Antibody Fv design against a DUF4402 domain-containing protein

The target is a DUF4402 domain-containing protein from Pseudomonadota: MKSVVVALIALFTLHLAYNASSATTADISTHNSDQFYDINMEILVSGEITSKPRIILKVGGSGSIELSSDEDNYLIAVQTGSPQIESGEVLVPTSFDFTYETQGEAGKINTRMNLPLGQTVYLGSKTNMDGDVQLNASINVIAEAPKW

The starting Fv, numbered sequentially along each chain: VH: DVQLQESGPSLVKPSQTLSLTCSVTGDSITNSYWSWIRKFPGNRLEYMGYVYNDGDIYYNPSLKSRISITRDTSKNQYYLDLNSVTTEDTATYYCANIFDGYWGQGTLVTVSA VL: DIVLTQSPATLSVTPGNSVSLSCRASQSVDKILHWYQQKSHESPRLLIKYAHWKESGIPSRFRGRGRGTRFRLSINSVETEDFGMYFCQQSIFNSPTFGGGTKLEIK

Predicted starting complex, target first:
């Protein structure tokens, strides 16, 4: 199924309220072209959440979020595959490419994994002079893209 | 300060196996994607494959029957083996982490009787 | 496999003029398209990733744009140090391929 990417450019704190739909494992497998992933991320610096980026992608789609400010710049690129069923659990193939720059520091986190639905998962971290930078994510299936 | 360095023979005979080593300093090869890329005469680049994180492997389908990428995390090295080479495998071979933008200097391997 | 077609194959330009290099994908790669420069006797250098994100240290005269199947790399006021090969590369779903390259040479 061909994917259409709906990339959301999110400023630090912008979130939209959604009516999330629940899909069964069978429903996900049968109608992937009509469904979206709701991907919520957390960027932590020294254990404190500093940003919660969010991206909505069609199943199997790809997209990116960028932030540019006076002190912090980052890019998070996300690629997704179709849901897979392993041992009765729905897993989503994902790839994350997180690039960040702060004054005097730059780093990159690249992670590929199959994410379970509804659980926040550690994706990786890098040690910086000002503390560790860490990325976490969760993914859920929703029935339609939110309106802005 | 990440550096990658290729090493191995510059001349390989047809039908033999081409074996190269990439030595990495300044980062651990247990993170991110560590790749082999080659540049043919005429300046065409070909992405050959990578090793990722805990040993996950990708091979270019055009090479999948002949290519092997392995690693030794204790030496922070990863390796290319390309079996059954022909003169068409003559190229400059690079190790690289293309997502982070780090490349070795490249090594020319000539396949010739 | 996703085929990337770069045009023109060779581009001759007088320094100070501006150029635009093209990369076309056989199917959509969204924004997962990157640009490399390779000068003679050097390793490839990543210029731009994800269509438009300029890597640290890349001069402002370089700019990327595009989405889907059509991408361009622009170089405003070409300098003598810019001559060499330029490659586009896609990595959609972690299956990378390179374009055939554009040679930028002095006119």
């Amino acid at each position: 199924m061909k994917s259409v990417v709906v990339a959301l450019i999110a400023l630090f704190t912008l979130h939209l309220a959604y009516n999330a739909s629940s899909a069964t494992t069978a429903d996900i497998s049968t109608h992937n072209s009509d469904q979206f992933y709701d991907i919520n991320m957390e960027i932590l610096v020294s254990g404190e959440i500093t940003s919660k980026p969010r991206i909505i992608l069609k199943v199997g789609g790809s997209g990116s979020i960028e932030l540019s400010s006076d002190e912090d710049n980052y890019l998070i690129a996300v690629q997704t595959g179709s849901p897979q069923i392993e041992s009765g659990e729905v897993l989503v193939p994902t790839s994350f490419d997180f690039t960040y720059e702060t004054q005097g520091e730059a780093g990159k986190i690249n992670t590929r994994m199959n994410l379970p639905l509804g659980q926040t998962v550690y994706l990786g971290s890098k040690t910086n002079m000002d503390g560790d930078v860490q990325l976490n994510a969760s993914i859920n299936v929703i029935a339609e893209a939110p309106k802005w | 300060d990440v550096q990658l360095q290729e090493s191995g023979p510059s001349l390989v005979k047809p039908s033999q196996t081409l074996s190269l080593t990439c030595s990495v300093t300044g980062d651990s090869i247990t993170n991110s994607y560590w790749s082999w890329i080659r540049k043919f005469p005429g300046n065409r680049l070909e992405y050959m494959g990578y090793v990722y994180n805990d040993g996950d492997i990708y091979y270019n389908p055009s090479l999948k029957s002949r290519i092997s990428i392995t690693r030794d995390t204790s030496k922070n090295q990863y390796y290319l083996d390309l079996n059954s080479v022909t003169t068409e495998d003559t190229a400059t071979y690079y190790c690289a982490n293309i997502f982070d933008g780090y490349w070795g200097q490249g090594t020319l391997v000539t396949v010739s009787a | 496999d996703i085929v990337l077609t770069q045009s023109p194959a060779t581009l001759s330009v007088t320094p100070g003029n501006s150029v635009s290099l093209s990369c076309r994908a056989s199917q959509s790669v969204d924004k997962i398209l990157h640009w490399y420069q390779q000068k003679s006797h050097e390793s490839p250098r990543l210029l731009i990733k994800y269509a438009h994100w300029k890597e640290s240290g890349i001069p402002s005269r370089f700019r990327g744009r595009g989405r889907g199947t059509r991408f361009r790399l622009s170089i405003n006021s070409v300098e003598t140090e810019d001559f060499g090969m330029y490659f586009c590369q896609q990595s959609i779903f972690n299956s990378p391929t390179f374009g055939g390259g554009t040679k930028l040479e002095i006119k």

Every structure and outcome here comes from computational prediction, and none has been measured in an assay.

1. Q: What does VL F93D, in CDR-L3, do to the starting design? A: It is predicted to weaken binding greatly. F93 hydrogen-bonds to target Q79 through its backbone, whereas the D93 design cannot be placed reliably on the target. Aspartate has the same backbone groups, so that bond alone does not explain the loss. The starting design remains the template, the best so far, on which each new design is built.

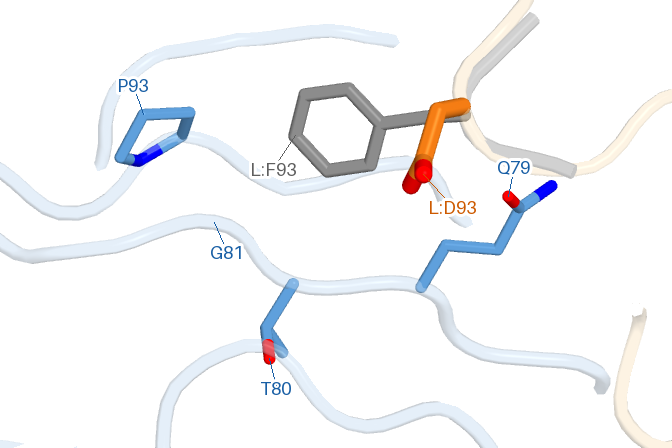
VL F93D on the template's pose near target Q79 and P93, with the old side chain gray, the new one orange and target residues blue. Only one of the repeated predictions is pictured each time, with dashes for its possible hydrogen bonds; the text follows the consensus of the predictions, so the two can differ.

2. Q: How does VL Y50G, in CDR-L2, fare? A: It comes out far behind in the prediction, with no dependable pose, and is dropped. Y50 rests against target L75, A77 and D97 and hydrogen-bonds to D97. Glycine has no side chain, so it presumably gives up both the nonpolar cover and the polar anchor.

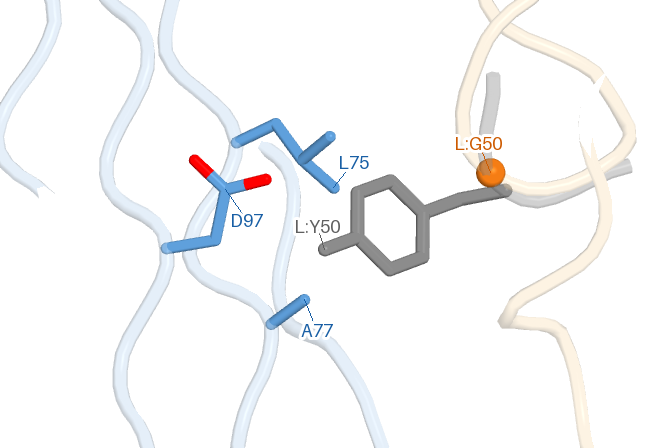
VL Y50G on the template's pose, with target L75, A77 and D97.

3. Q: What follows from VH Y33W, in CDR-H1? A: This substitution is predicted to boost binding. Y33 only grazes target S95, N110 and R112, while W33 packs against S95, T111 and R112, probably a better seat for a ring. CDR-H2 rearranges too: VH Y50 and Y52 lose hydrogen bonds to R112, but VH N53 bonds to T111 and the R112 backbone, and VH D54 forms a salt bridge with R112. This design becomes the template.

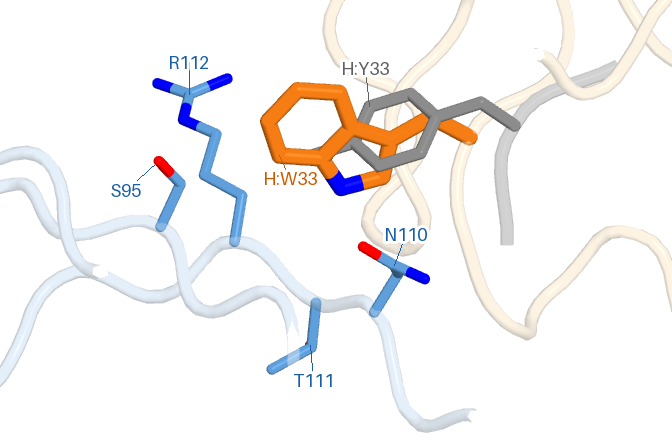
VH Y33W with target S95, N110, T111 and R112.

4. Q: And VH D100V, in CDR-H3? A: The design is expected to be a much weaker binder. D100 lies against target K108 and hydrogen-bonds to it through its own backbone. V100 keeps no lasting contact, and the Fv takes a different pose. An acid likely suits the lysine's neighborhood better than a branched hydrocarbon does, and D100 stays.

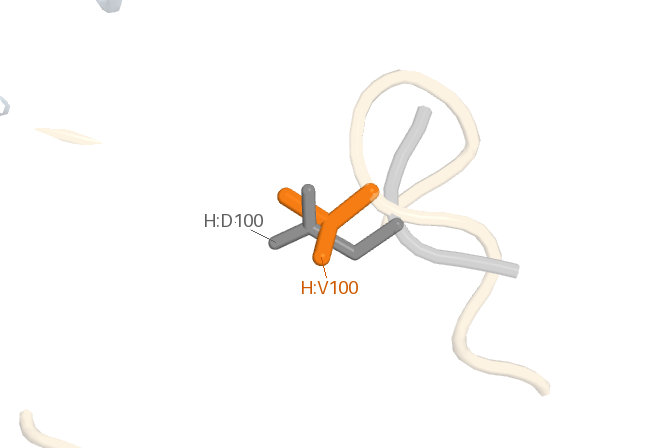
VH D100V with the template laid onto the new pose, where no target residue is near enough to draw.

5. Q: Where does VL D30S, in CDR-L1, land? A: It is far inferior by the score and is discarded. D30 merely brushes target S62 and G63, and S30 has no stable contact. The pose shifts: VL W53 gains packing on target E101, but VL I32 leaves target Q79, and the salt bridges from VH D27 to target K126 and VH D54 to target R112 break. The faint contacts of D30 do not account for so large an effect.

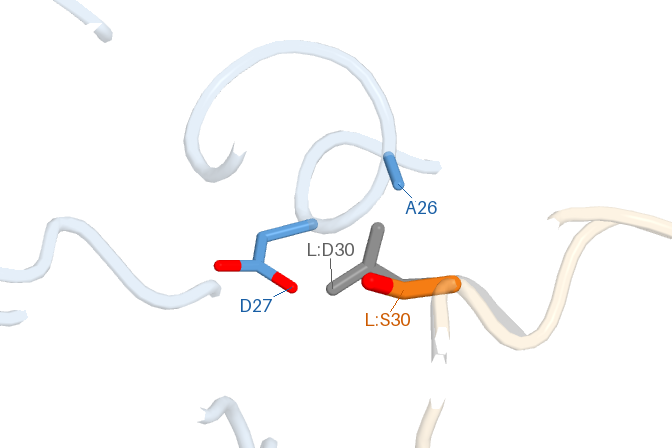
VL D30S with the template laid onto the new pose, near target A26 and D27.

6. Q: What happens when VH N53L, in CDR-H2, is paired with VL K31R, in CDR-L1? A: The pair is predicted to diminish binding sharply. N53 packs and hydrogen-bonds at target T111 and R112, while L53, lacking the amide, holds neither. VL K31 skims target E66, and R31 skims S64. As the pose moves, VH W33 loses T111 and the VH D27 and D54 salt bridges go. The lost amide is a plausible cause, though the substitutions are not tested apart. Neither is kept.

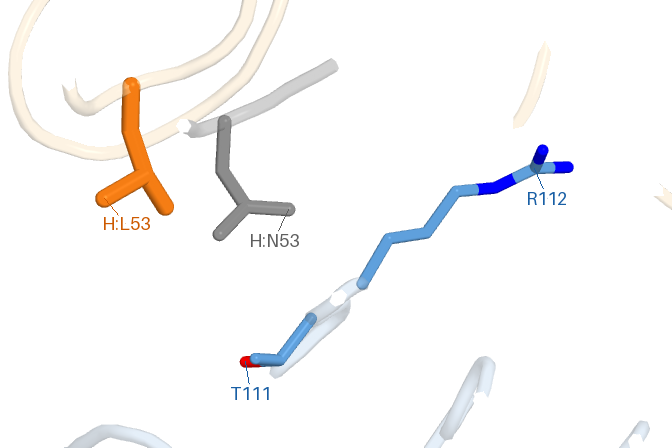
VH N53L with target T111 and R112.

7. Q: What about VH F99L, in CDR-H3, together with VL F93N? A: Predicted binding is essentially unchanged. L99 packs against target N110 as F99 does, N93 preserves the backbone hydrogen bond to target Q79, and framework residue VL K49 adds packing on target T99. Neither phenylalanine seems indispensable in this combination, but the template stands.

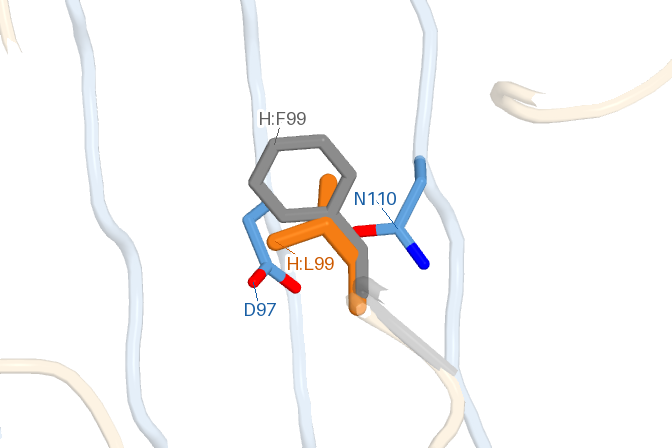
VH F99L with target D97 and N110.

8. Q: How do VH S32T, in CDR-H1, and VH D54Y, in CDR-H2, perform together? A: They come out behind in the prediction. S32 makes a backbone-to-backbone hydrogen bond with target N110, and D54 pairs with target R112. In the variant's different pose, T32 packs on R112, while Y54 lies against target Q84 and E86 and hydrogen-bonds to E86. These contacts apparently do not make up for the old ones, although neither substitution can be singled out. Both are set aside.

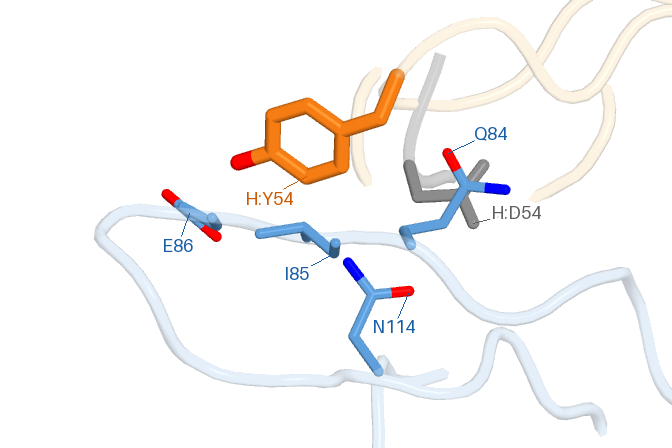
VH D54Y with the template laid onto the new pose, beside target Q84, I85, E86 and N114.

9. Q: What is the effect of VL Y50V? A: It is predicted to weaken binding, so Y50 stays. Valine still touches target L75 but loses the tyrosine's packing on A77 and D97 and its hydrogen bond to D97. VL W53 picks up target E101. Taken with the glycine result, this suggests that the position needs the ring's reach, its hydroxyl, or both.

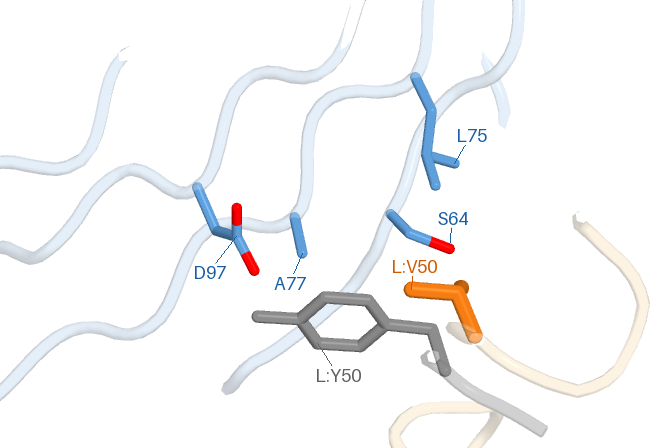
VL Y50V with target S64, L75, A77 and D97.

10. Q: How does the Fv respond to VL N94Y, in CDR-L3? A: A much weaker binder is expected, and the substitution is dropped. N94 lightly touches target Q79 and S95, whereas Y94 packs on target G60 and hydrogen-bonds to S82 in a displaced pose. VL I32 moves from target Q79 to G63, and VL I92 makes a backbone bond with target S62. Meanwhile VH D100 loses its packing on target K108, and VH D27 its bridge to K126. The ring may be too bulky for the original arrangement.

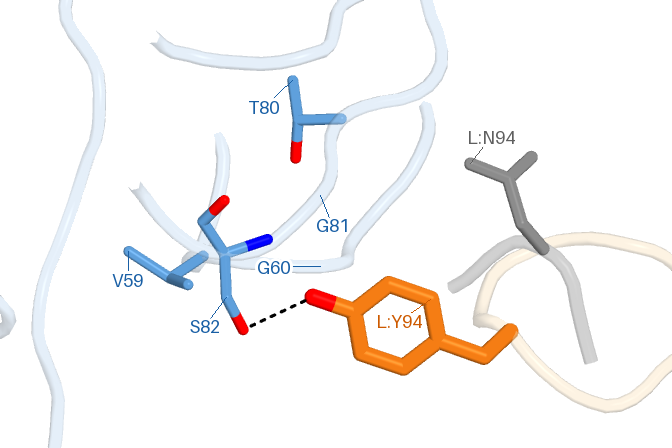
VL N94Y with the template laid onto the new pose, near target G60, T80, G81 and S82.

11. Q: And VL N94L at the same position? A: It is inferior by the score. Where N94 makes only glancing contact, L94 packs on target Q79 and bonds to it through the backbone, and VL K49 gains packing on target T99. These added contacts do not explain the decline. Both replacements suggest that a small polar residue suits this spot, and N94 is retained.

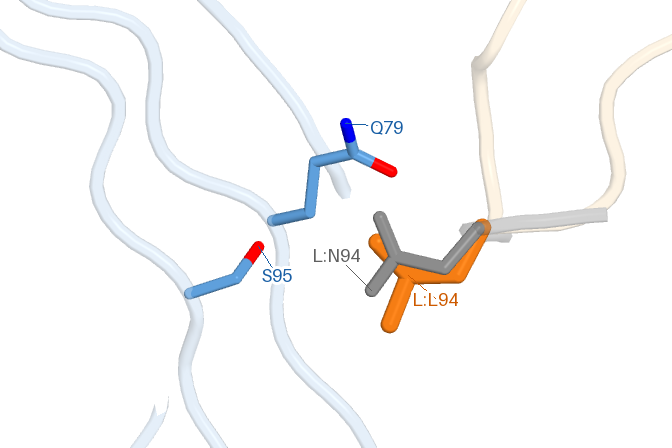
VL N94L with target Q79 and S95.

12. Q: What does VL F93T bring? A: The prediction puts it behind the template, which is kept. The backbone bond to target Q79 disappears, and T93 only grazes target S3 and Q79. The pose slides, taking VL I32 from Q79 to G63 and costing VH D100 its K108 packing and VH D27 its K126 bridge. Since asparagine preserved the bond in design 7, loop shape may matter more here than an aromatic ring.

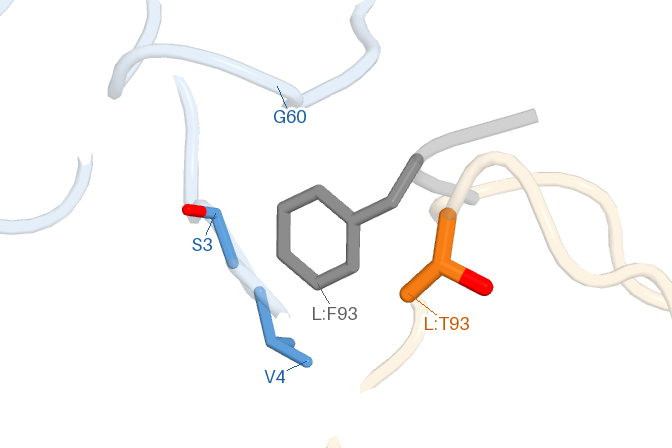
VL F93T with the template laid onto the new pose, near target S3, V4 and G60.

13. Q: What comes of combining VH W33F with VH I98Y, in CDR-H3? A: Together they are predicted to strengthen binding. F33 covers target S95, T111 and R112 as W33 does, and Y98 hydrogen-bonds to target Q79, where I98 has no persistent contact. VH F99 gains packing on target D97, VH D100 forms a salt bridge with K108, and VL I32 reaches G63. VL I32 and F93 let go of Q79, and the VH D27 bridge is lost. This comparison cannot divide the credit, and both substitutions enter the template.

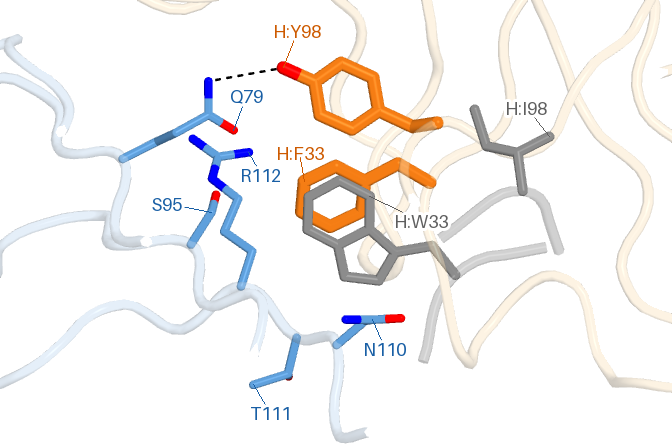
VH W33F and I98Y with target Q79, S95, N110, T111 and R112.

14. Q: How does VL I32F, in CDR-L1, compare? A: It is superior by the score and becomes the template. I32 packs on target S62 and G63, and F32 keeps these while extending to A77 and Q79. Glycine and alanine leave room on the face of these strands, which a flat ring probably covers better than isoleucine can.

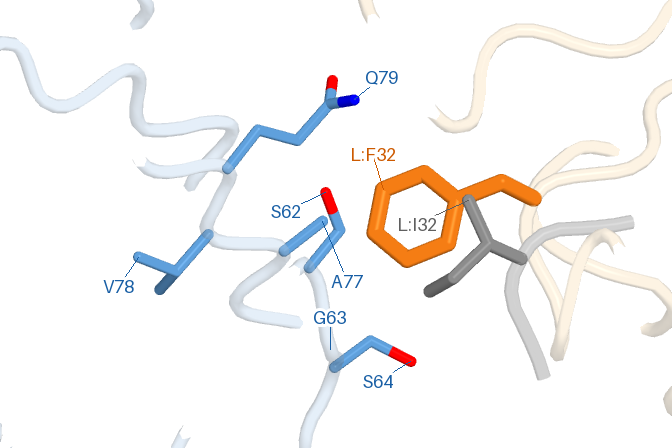
VL I32F with target S62, G63, A77 and Q79.

15. Q: What do VH F33W and VL F93D do in this setting? A: They are predicted to diminish binding, and neither is adopted. W33 packs on the same target residues as F33: S95, T111 and R112. VL F93 hardly touches target Q79, and D93 only brushes G60, S62 and Q79. The contacts reveal neither the cause nor which substitution is responsible.

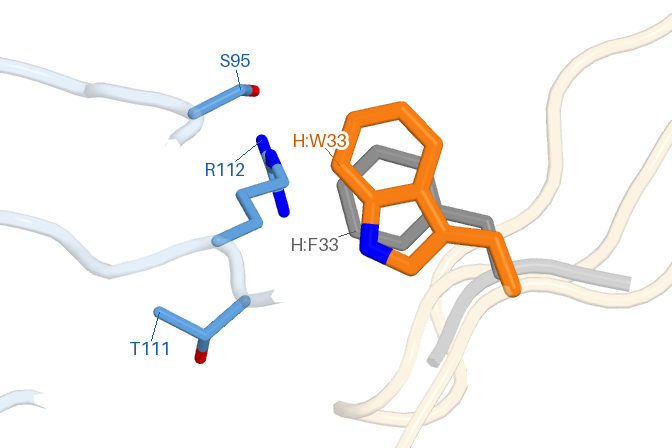
VH F33W with target S95, T111 and R112.

16. Q: What does VH F33W do alone? A: It comes out behind in the prediction, so F33 stays. Tryptophan is therefore enough to cause a decline without VL F93D. Both rings pack on target S95, T111 and R112, leaving the difference unexplained, though phenylalanine may fit this template more comfortably.

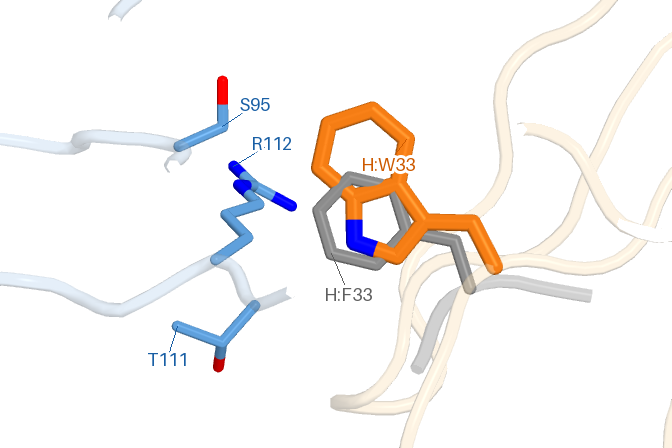
The single substitution VH F33W beside target S95, T111 and R112.

The best overall is design 14, which carries VH Y33F, VH I98Y and VL I32F. It has a confidently modelled interface and is expected to be a far stronger binder than the start: VH: DVQLQESGPSLVKPSQTLSLTCSVTGDSITNSFWSWIRKFPGNRLEYMGYVYNDGDIYYNPSLKSRISITRDTSKNQYYLDLNSVTTEDTATYYCANYFDGYWGQGTLVTVSA VL: DIVLTQSPATLSVTPGNSVSLSCRASQSVDKFLHWYQQKSHESPRLLIKYAHWKESGIPSRFRGRGRGTRFRLSINSVETEDFGMYFCQQSIFNSPTFGGGTKLEIK

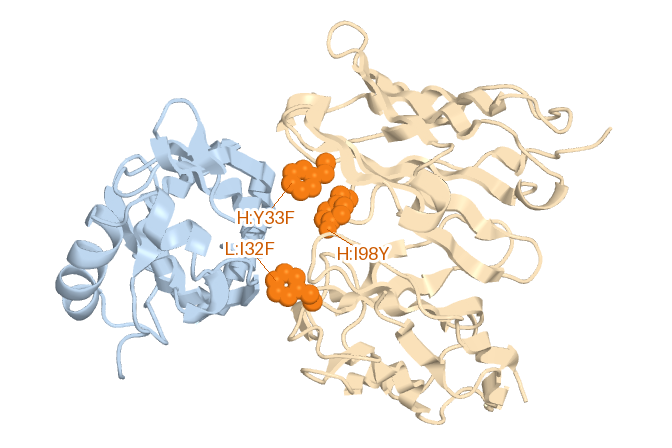
The final complex, with the target pale blue, the Fv pale orange and side chains that differ from the start as orange spheres.

What does this target want from a binder? The predictions favor aromatic cover across its strands: VH F33 on target S95, T111 and R112, VL F32 on S62, G63, A77 and Q79, and VL Y50 on L75 and A77 with a hydrogen bond to D97. VH Y98 arrives with a predicted gain, but it is never tested alone and its bond to Q79 is not among the final design's firm contacts.

Polar partners complete the modelled interface. Target R112 takes salt bridges from VH D54 and D56, and VH N53 bonds to its backbone and to T111. Target K108 pairs with VL E55 and lies against VH D100, while target Q79 bonds to VL N94 and the VL S91 backbone. VL K49, bridging to target D97, and VL W53, packed over target N73 to L75, are never varied.

The predictions disfavor shrinking VL Y50, putting valine at VH 100, leucine or tyrosine at VL 94, aspartate or threonine at VL 93, or serine at VL 30. Hydrophobic replacements at VH 53 and 54 also fall behind, though only in paired designs. At VH 33, the final template favors phenylalanine over tryptophan.